The target is a bacterial FeS cluster biogenesis domain-containing protein.

Target sequence: MHIQFTDEAGKLLDGLMADSGRSVLRLEYDTDDCGCGVHGVPLMRLDDKTDPADMHVESDRYTVVMNGEQSLFFRKNMTVEVFKGAFRLKSDEGILNPVISVKQVKEKAEVL

Starting nanobody, numbered sequentially along the chain: EVQLVESGGGLVQAGGSLRLSCVASGITYKFYLAAWYRQPPGNERDWVATIVGDYVLYADSVKGRFTVSRDNAKNTLYLQMNSLEPEDTATYYCWDIDKFIWGQGTLVTVSS

Computed backbone of the complex, before any changes:
Amino acid sequence: MHIQFTDEAGKLLDGLMADSGRSVLRLEYDTDDCGCGVHGVPLMRLDDKTDPADMHVESDRYTVVMNGEQSLFFRKNMTVEVFKGAFRLKSDEGILNPVISVKQVKEKAEVL
Amino acid sequence: EVQLVESGGGLVQAGGSLRLSCVASGITYKFYLAAWYRQPPGNERDWVATIVGDYVLYADSVKGRFTVSRDNAKNTLYLQMNSLEPEDTATYYCWDIDKFIWGQGTLVTVSS
């Protein structure tokens, strides 16, 4: 599994990492809890650490980790780009998430 | 608490220029992660530009015509708009992405 970043996405992420002091990217499949009925979406956020249980995603630019049980919601080859002021996660098979807000990447709010 | 106030909007003929200002209240305020958005009459709010640190990303529709800058001594974010077109007619908003604070907006009308 490999993820790459456009120049614009990299510059924006570099700025977010410098501001927050966090340098790990965590890929998540965010399901609202089972009571909400909302469909899950692939996301990413900044994190300050990795976990021994993390799956590492091969990257050209950053340390990228995820819960390996969620890997089926992602694709083998992915690209992060900037589109309309937000991040867009795409793959060689299509768009995985058309809008990942800059704020969400920096300060993902906990559900609960 | 911080408030953002936009100013500098008005009527301008096509081909003209305006400079918008966004002034933040507060002694220690600093624009690090901020954006300009605009809402054309009867349309959705549309992204114009994002500043992160010293880097600025622009929407394709404004690239080369609009410039974002800031003056930290004045707690002010600027949008210099050149070569204005009627399609640039909108209410312009500044947004502090990190604090999730919107300004009240300033109307720009570009006549043909």

All structures and outcomes here come from a prediction model, and none has been measured.

## Design 1: positions 55, 57 and 100

Problem: The starting nanobody is the reference. Its CDR2 residue Tyr55 rests on target Lys11, Leu57 on target Glu8 and Val82, and CDR3 Phe100 on target Lys103. What does Tyr55Phe/Leu57Phe/Phe100Asp do?

Solution: It ranks lower. The model cannot place it reliably, so no new contacts explain why.

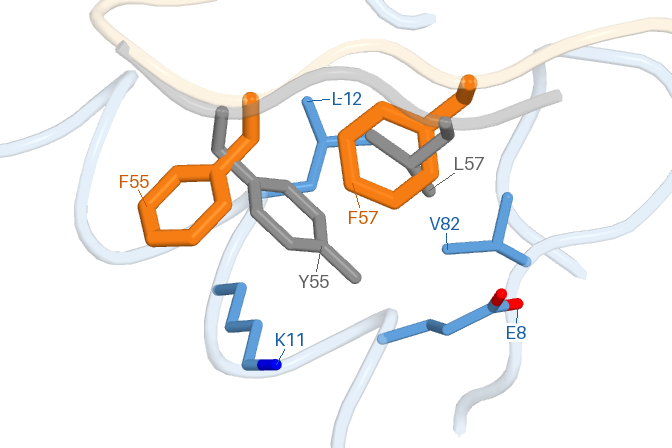
Leu57Phe and Tyr55Phe near target Glu8, Lys11, Leu12 and Val82, with old side chains gray, new ones orange and target residues blue. These views use one predicted model apiece and draw its polar contacts as dashes; the text goes by what most predictions agree on, which may be fewer bonds.

## Design 2: positions 57 and 97

Problem: Binder Leu57 touches target Glu8 and Val82, and CDR3 Ile97 touches target Val102 and Lys103. How does Leu57Met/Ile97Gln fare?

Solution: It comes out far behind in the prediction, with an uncertain pose. Polar glutamine may suit Val102 poorly, but the mutations cannot be separated.

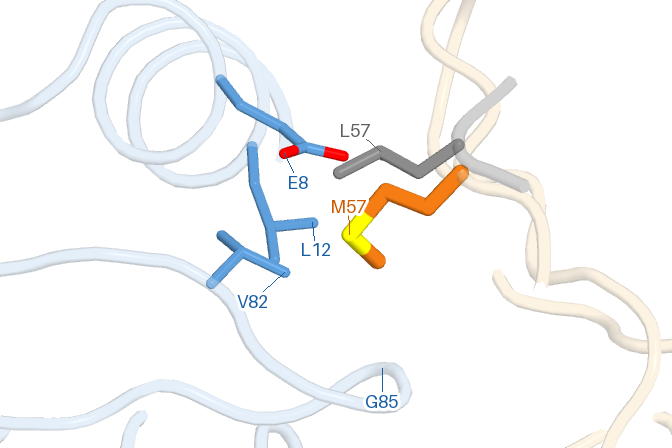
Leu57Met near target Glu8, Leu12, Val82 and Gly85.

## Design 3: positions 58 and 100

Problem: Binder Tyr58 has no steady contact, while Phe100 lies against target Lys103. What follows from Tyr58Phe/Phe100Glu?

Solution: The design ranks far higher and becomes the reference. Glu100 still lies along Lys103 and adds a salt bridge, while Phe58 only grazes target Glu8. The charge pair is a plausible cause, though neither mutation is tested alone.

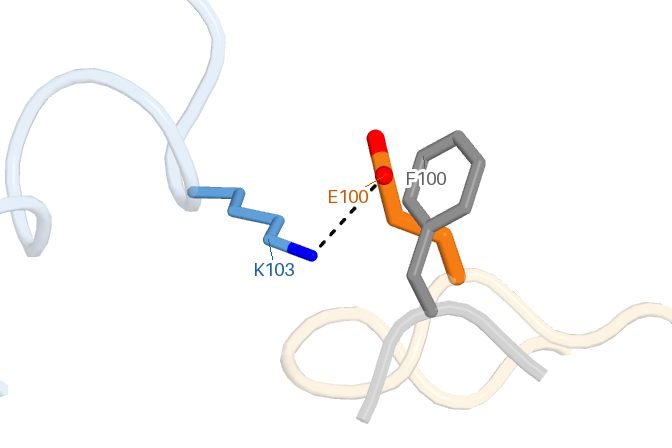
Phe100Glu beside target Lys103.

## Design 4: positions 57, 98 and 100

Problem: Binder Leu57 touches target Glu8. Asp98 forms a salt bridge with target Lys106 and a backbone hydrogen bond to Lys103, the partner of Glu100. Where does Leu57His/Asp98Gln/Glu100Gln rank?

Solution: Far lower, and without a dependable pose. Neutral glutamines cannot form salt bridges with the lysines, which may matter, as may His57.

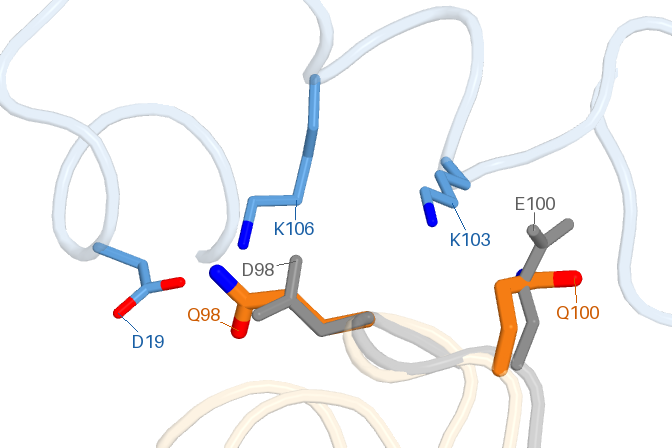
Asp98Gln and Glu100Gln, laid onto the earlier design's pose, near target Asp19, Lys103 and Lys106.

## Design 5: positions 32, 98 and 100

Problem: CDR1 Tyr32 touches target Gly15 and Asp19 and hydrogen-bonds to the Gly15 backbone. Binder Asp98 and Glu100 pair with target Lys106 and Lys103. What about Tyr32Arg/Asp98Gln/Glu100Asp?

Solution: By the model, it is far less likely to bind. Arg32 pairs with Asp19 and Asp100 with Lys103, but Gln98 merely brushes Lys106. Framework Lys63 also loses its salt bridge to target Glu8. The new charge pair apparently cannot offset the losses.

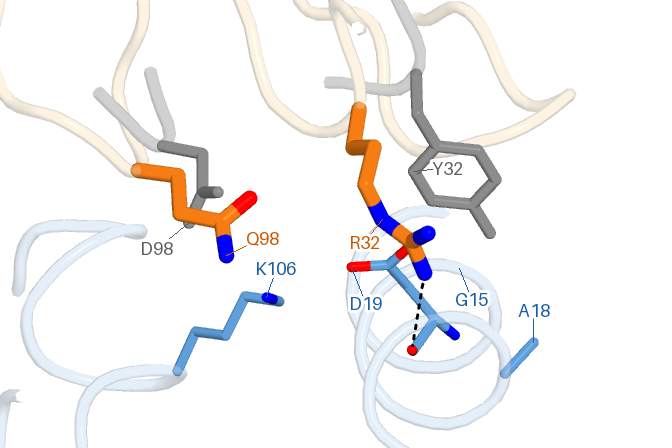
Tyr32Arg and Asp98Gln near target Gly15, Ala18, Asp19 and Lys106.

## Design 6: positions 32, 52 and 55

Problem: Binder Tyr32 meets target Gly15 and Asp19, CDR2 Val52 meets Leu12 and Gly15, and Tyr55 meets Lys11, all on a target helix. How does Tyr32Lys/Val52Ile/Tyr55Asp compare?

Solution: The prediction puts it far behind. Lys32 forms a salt bridge with Asp19 and Ile52 extends to target Leu16, but Asp55 hardly reaches Lys11. A short acid may be a poor substitute for a ring, even beside a lysine.

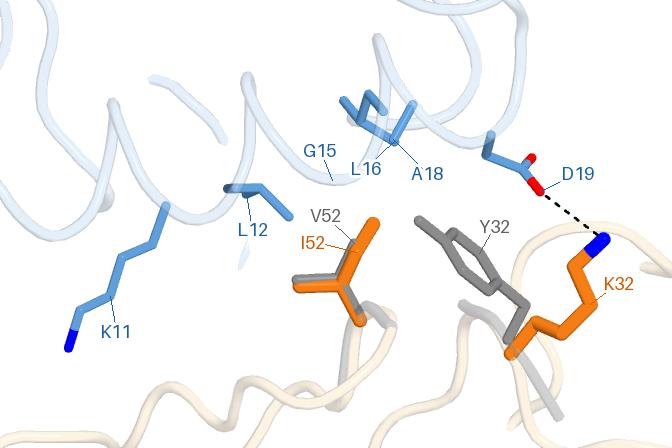
Val52Ile and Tyr32Lys near target Lys11, Leu12, Gly15, Leu16, Ala18 and Asp19.

## Design 7: positions 53, 57 and 97

Problem: Binder Gly53 has no steady contact, Leu57 touches target Glu8, and Ile97 touches target Val102. What does Gly53Ser/Leu57Ser/Ile97Ala bring?

Solution: It ranks higher and is the new reference. Ser57 hydrogen-bonds to Glu8, including its backbone, and touches target Leu12. Ser53 meets target Gly15, and Ala97 skims Lys103. Binder Leu33, Trp47 and Thr50 gain contacts while Tyr32 loses its hold, suggesting that the helix reseats against CDR2.

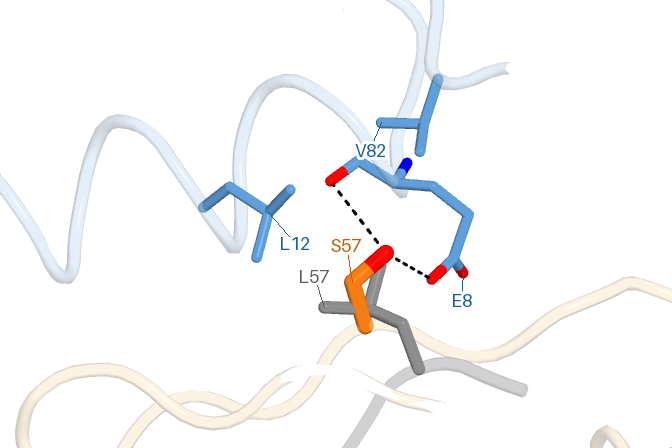
Leu57Ser near target Glu8, Leu12 and Val82.

## Design 8: positions 52 and 57

Problem: Binder Val52 sits against target Leu12, Gly15 and Leu16, and Ser57 hydrogen-bonds to target Glu8. What is the effect of Val52Ile/Ser57Val?

Solution: The model finds it less likely to bind. Ile52 also reaches target Asp19, and Val57 touches Glu8 and Leu12 without serine's hydrogen bonds. Binder Phe58 and Lys63 let go of Glu8 too, and Leu33 leaves target Lys103. In this background, the added bulk seems not to repay those losses.

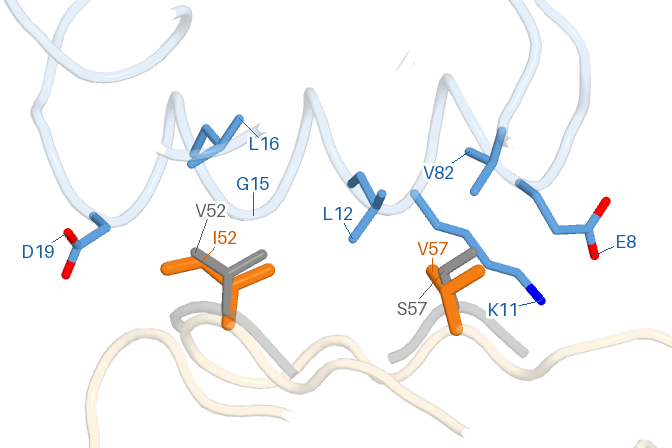
Val52Ile and Ser57Val near target Glu8, Lys11, Leu12, Gly15, Leu16, Asp19 and Val82.

## Design 9: positions 32, 57 and 98

Problem: Binder Tyr32 now only grazes target Asp19 and Lys106, while Ser57 bonds to Glu8 and Asp98 to Lys103 and Lys106. Where does Tyr32His/Ser57Asn/Asp98Gln land?

Solution: It ranks far lower, with no trustworthy pose. Asp98Gln again accompanies a large drop, which suggests that the charge matters without proving it.

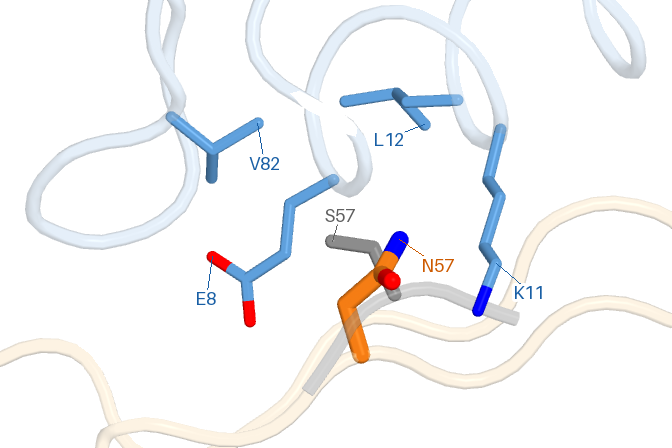
Ser57Asn near target Glu8, Lys11, Leu12 and Val82.

## Design 10: positions 32 and 53

Problem: Binder Tyr32 skims target Asp19 and Lys106, and Ser53 rests on target Gly15. How does Tyr32Arg/Ser53Lys do?

Solution: It falls far behind, and the model settles on no clear pose. Two long, positive side chains might crowd the helix, but there are no contacts to confirm this.

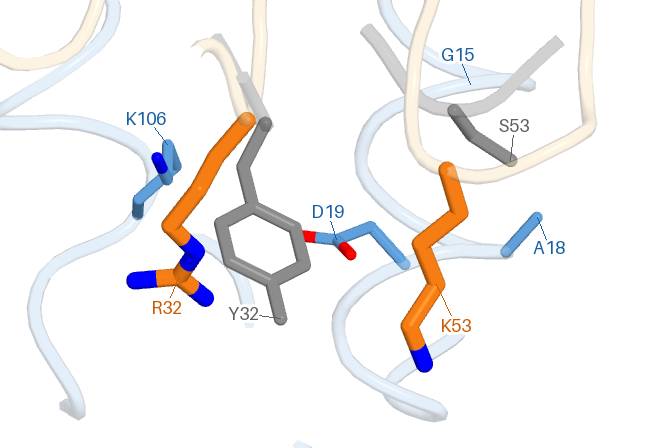
Ser53Lys and Tyr32Arg near target Gly15, Ala18, Asp19 and Lys106.

## Design 11: positions 52, 57 and 97

Problem: Binder Val52 touches target Leu12, Gly15 and Leu16, Ser57 bonds to Glu8, and Ala97 brushes Lys103. What happens with Val52Tyr/Ser57Val/Ala97Glu?

Solution: Binding is predicted to be far less likely. Tyr52 hydrogen-bonds to target Asp19, Glu97 bonds to the backbone of Val102 and Lys103, and Val57 touches Glu8, Lys11 and Leu12. However, binder positions 50 and 52 leave Leu12, Ser53 leaves Gly15, and Asp60 nears the like-charged Glu8. The large ring may displace the helix.

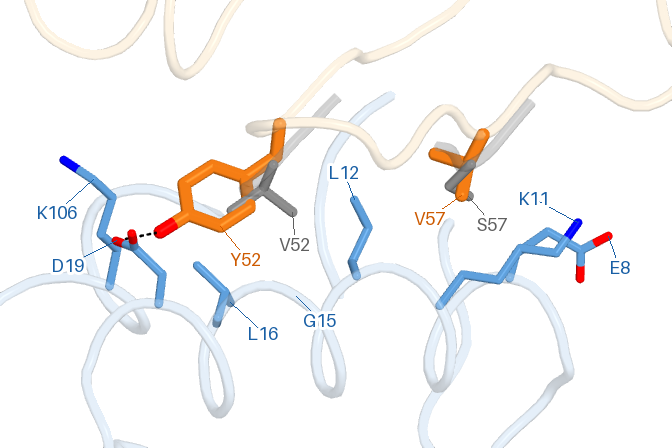
Val52Tyr and Ser57Val near target Glu8, Lys11, Leu12, Gly15, Leu16, Asp19 and Lys106.

## Design 12: positions 52, 57 and 97

Problem: With binder Val52 on target Leu12, Gly15 and Leu16, Ser57 on Glu8, and Ala97 just reaching Lys103, how does Val52Ile/Ser57Val/Ala97Ile rank?

Solution: About level, so the reference stays. Ile52 keeps valine's partners, Val57 lacks the Glu8 hydrogen bonds, and Ile97 lies against target Val102 and Lys103. Only Ala97Ile separates this from design 8, so its nonpolar contact probably makes up the deficit.

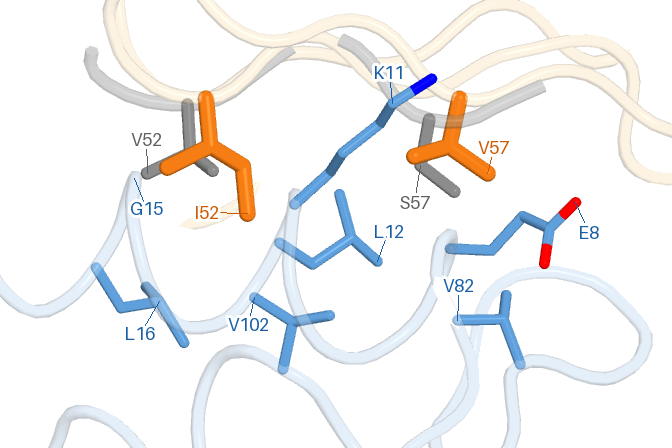
Val52Ile and Ser57Val near target Glu8, Lys11, Leu12, Gly15, Leu16, Val82 and Val102.

## Design 13: positions 33, 52 and 57

Problem: CDR1 Leu33 touches target Val102 and Lys103. Binder Val52 still meets target Leu12, Gly15 and Leu16, and Ser57 bonds to Glu8. What does Leu33Asp/Val52Ile/Ser57Val give?

Solution: It comes out ahead in the prediction and takes over as the reference. Asp33 forms a salt bridge with target Lys106, despite lying near the like-charged Asp19. Ile52 now reaches Val102, Val57 covers Glu8, Lys11 and Leu12, and binder Ser53 and Glu100 hydrogen-bond to target Asp19 and Ser101. Leu33Asp is the only difference from design 8, so it earns the credit in this background, perhaps through the salt bridge and the room it leaves Ile52.

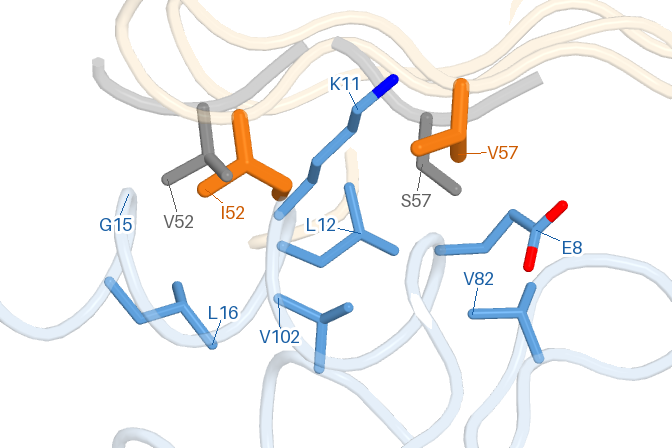
Val52Ile and Ser57Val near target Glu8, Lys11, Leu12, Gly15, Leu16, Val82 and Val102.

## Design 14: positions 50, 55 and 56

Problem: Binder Thr50 touches target Leu12, Tyr55 covers Lys11, Asp14 and Gly15, and Val56 grazes Lys11. How does Thr50Gln/Tyr55Arg/Val56Thr fare?

Solution: It ranks far lower and cannot be placed reliably. Every design replacing Tyr55 has dropped, hinting that tyrosine suits this helix, although other mutations always came along.

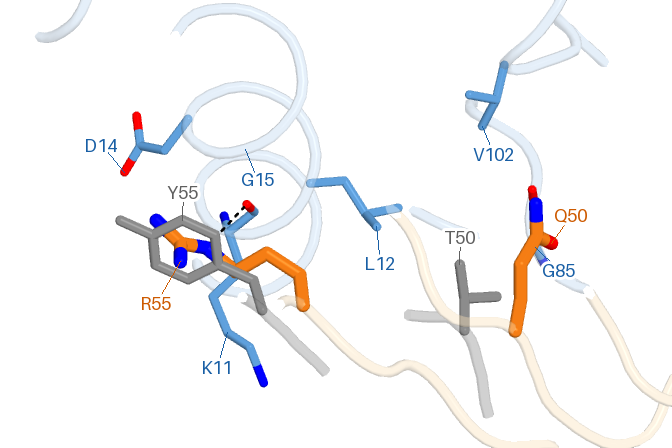
Tyr55Arg and Thr50Gln near target Lys11, Leu12, Asp14, Gly15, Gly85 and Val102.

## Design 15: positions 28, 54 and 56

Problem: Binder Thr28 and Asp54 have no steady contacts, and Val56 brushes target Lys11. What comes of Thr28Val/Asp54Lys/Val56Ala?

Solution: The ranking hardly moves, and the reference stands. The new residues stay just as peripheral, which probably explains the tolerance, though binder Glu100 loses its bond to target Ser101.

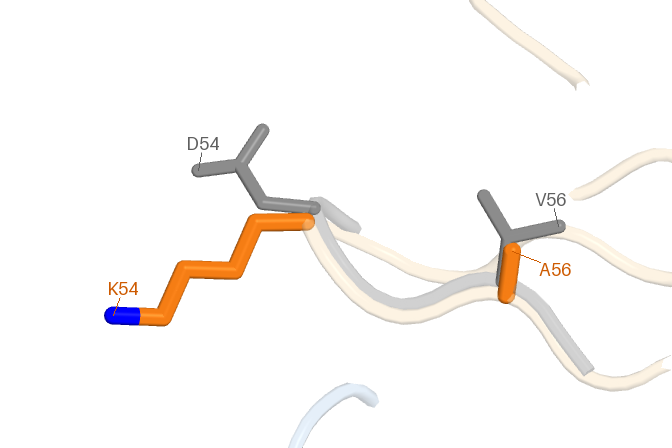
Val56Ala and Asp54Lys, with no target residue close enough to be drawn.

## Design 16: positions 32 and 97

Problem: Binder Tyr32 rests on target Asp19, and Ala97 on target Val102. What does Tyr32Lys/Ala97Ile do?

Solution: By the model, it is about as likely to bind, and is not kept. Lys32 pairs with Asp19, while binder Ile97, Asp98 and Glu100 gain interactions with target Lys103. Binder Ile52 loses Val102 and Glu100 loses Ser101, so gains and losses may cancel.

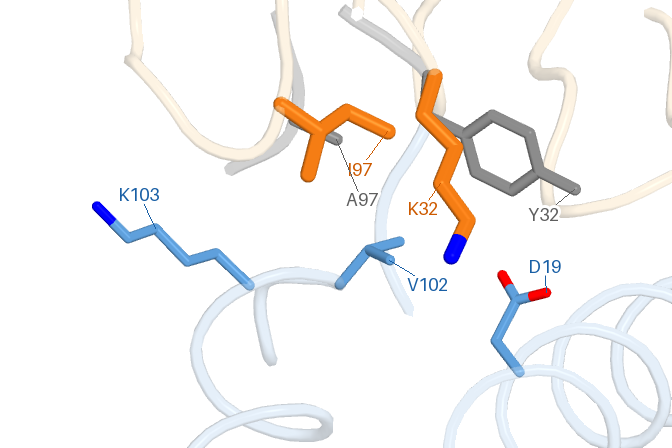
Ala97Ile and Tyr32Lys near target Asp19, Val102 and Lys103.

## Design 17: positions 34 and 97

Problem: Binder Ala34 makes no steady contact, and Ala97 touches target Val102. Where does Ala34Met/Ala97Ile rank?

Solution: It draws level, leaving the reference unchanged. Met34 stays off the target, and Ile97 touches Val102 and Lys103. The surrounding contacts shift as in design 16, suggesting that Ile97 competes with Ile52 for Val102.

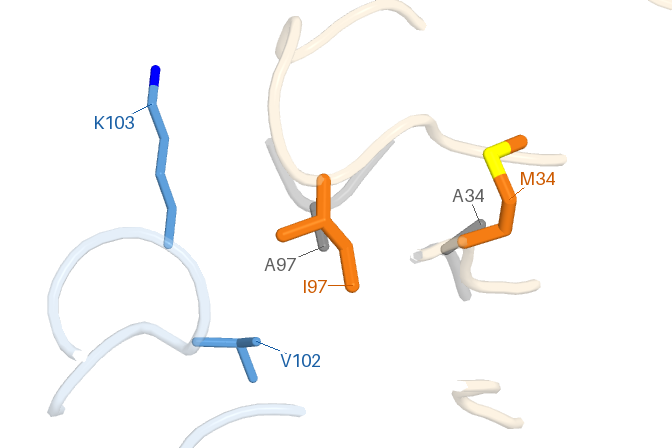
Ala97Ile and Ala34Met near target Val102 and Lys103.

## What the predictions favor

Design 13 is the best overall, ranking far above the start with a confidently predicted interface. It carries Leu33Asp/Val52Ile/Gly53Ser/Leu57Val/Tyr58Phe/Ile97Ala/Phe100Glu.

Final sequence: EVQLVESGGGLVQAGGSLRLSCVASGITYKFYDAAWYRQPPGNERDWVATIISDYVVFADSVKGRFTVSRDNAKNTLYLQMNSLEPEDTATYYCWDADKEIWGQGTLVTVSS

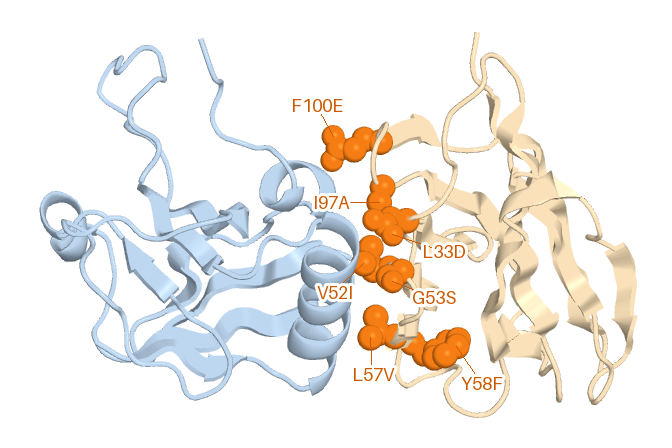
The final complex, with the target pale blue, the binder pale orange and side chains that differ from the start as orange spheres.

Along the target helix from Glu8 to Asp19, the predictions favor compact binder residues: Thr50, valine or isoleucine at 52, Ser53, and serine or valine at 57 depending on the other mutations. Tyr55 covers target Lys11, Asp14 and Gly15, framework Lys63 pairs with Glu8, and Trp47 lies against Val82, Lys84 and Gly85.

Around target Lys103 and Lys106, they favor acids at binder positions 33, 98 and 100, with alanine or isoleucine at 97 against Val102. Lysine at 32 and changes at 28, 34, 54 and 56 can be tolerated without evident gain.

The predictions caution against neutralizing Asp98, replacing Tyr55, putting large residues at 52 or 53, and putting polar ones at 97, though each was tested only alongside other mutations. An extra salt bridge or hydrogen bond seems of little use when existing contacts are lost to make it.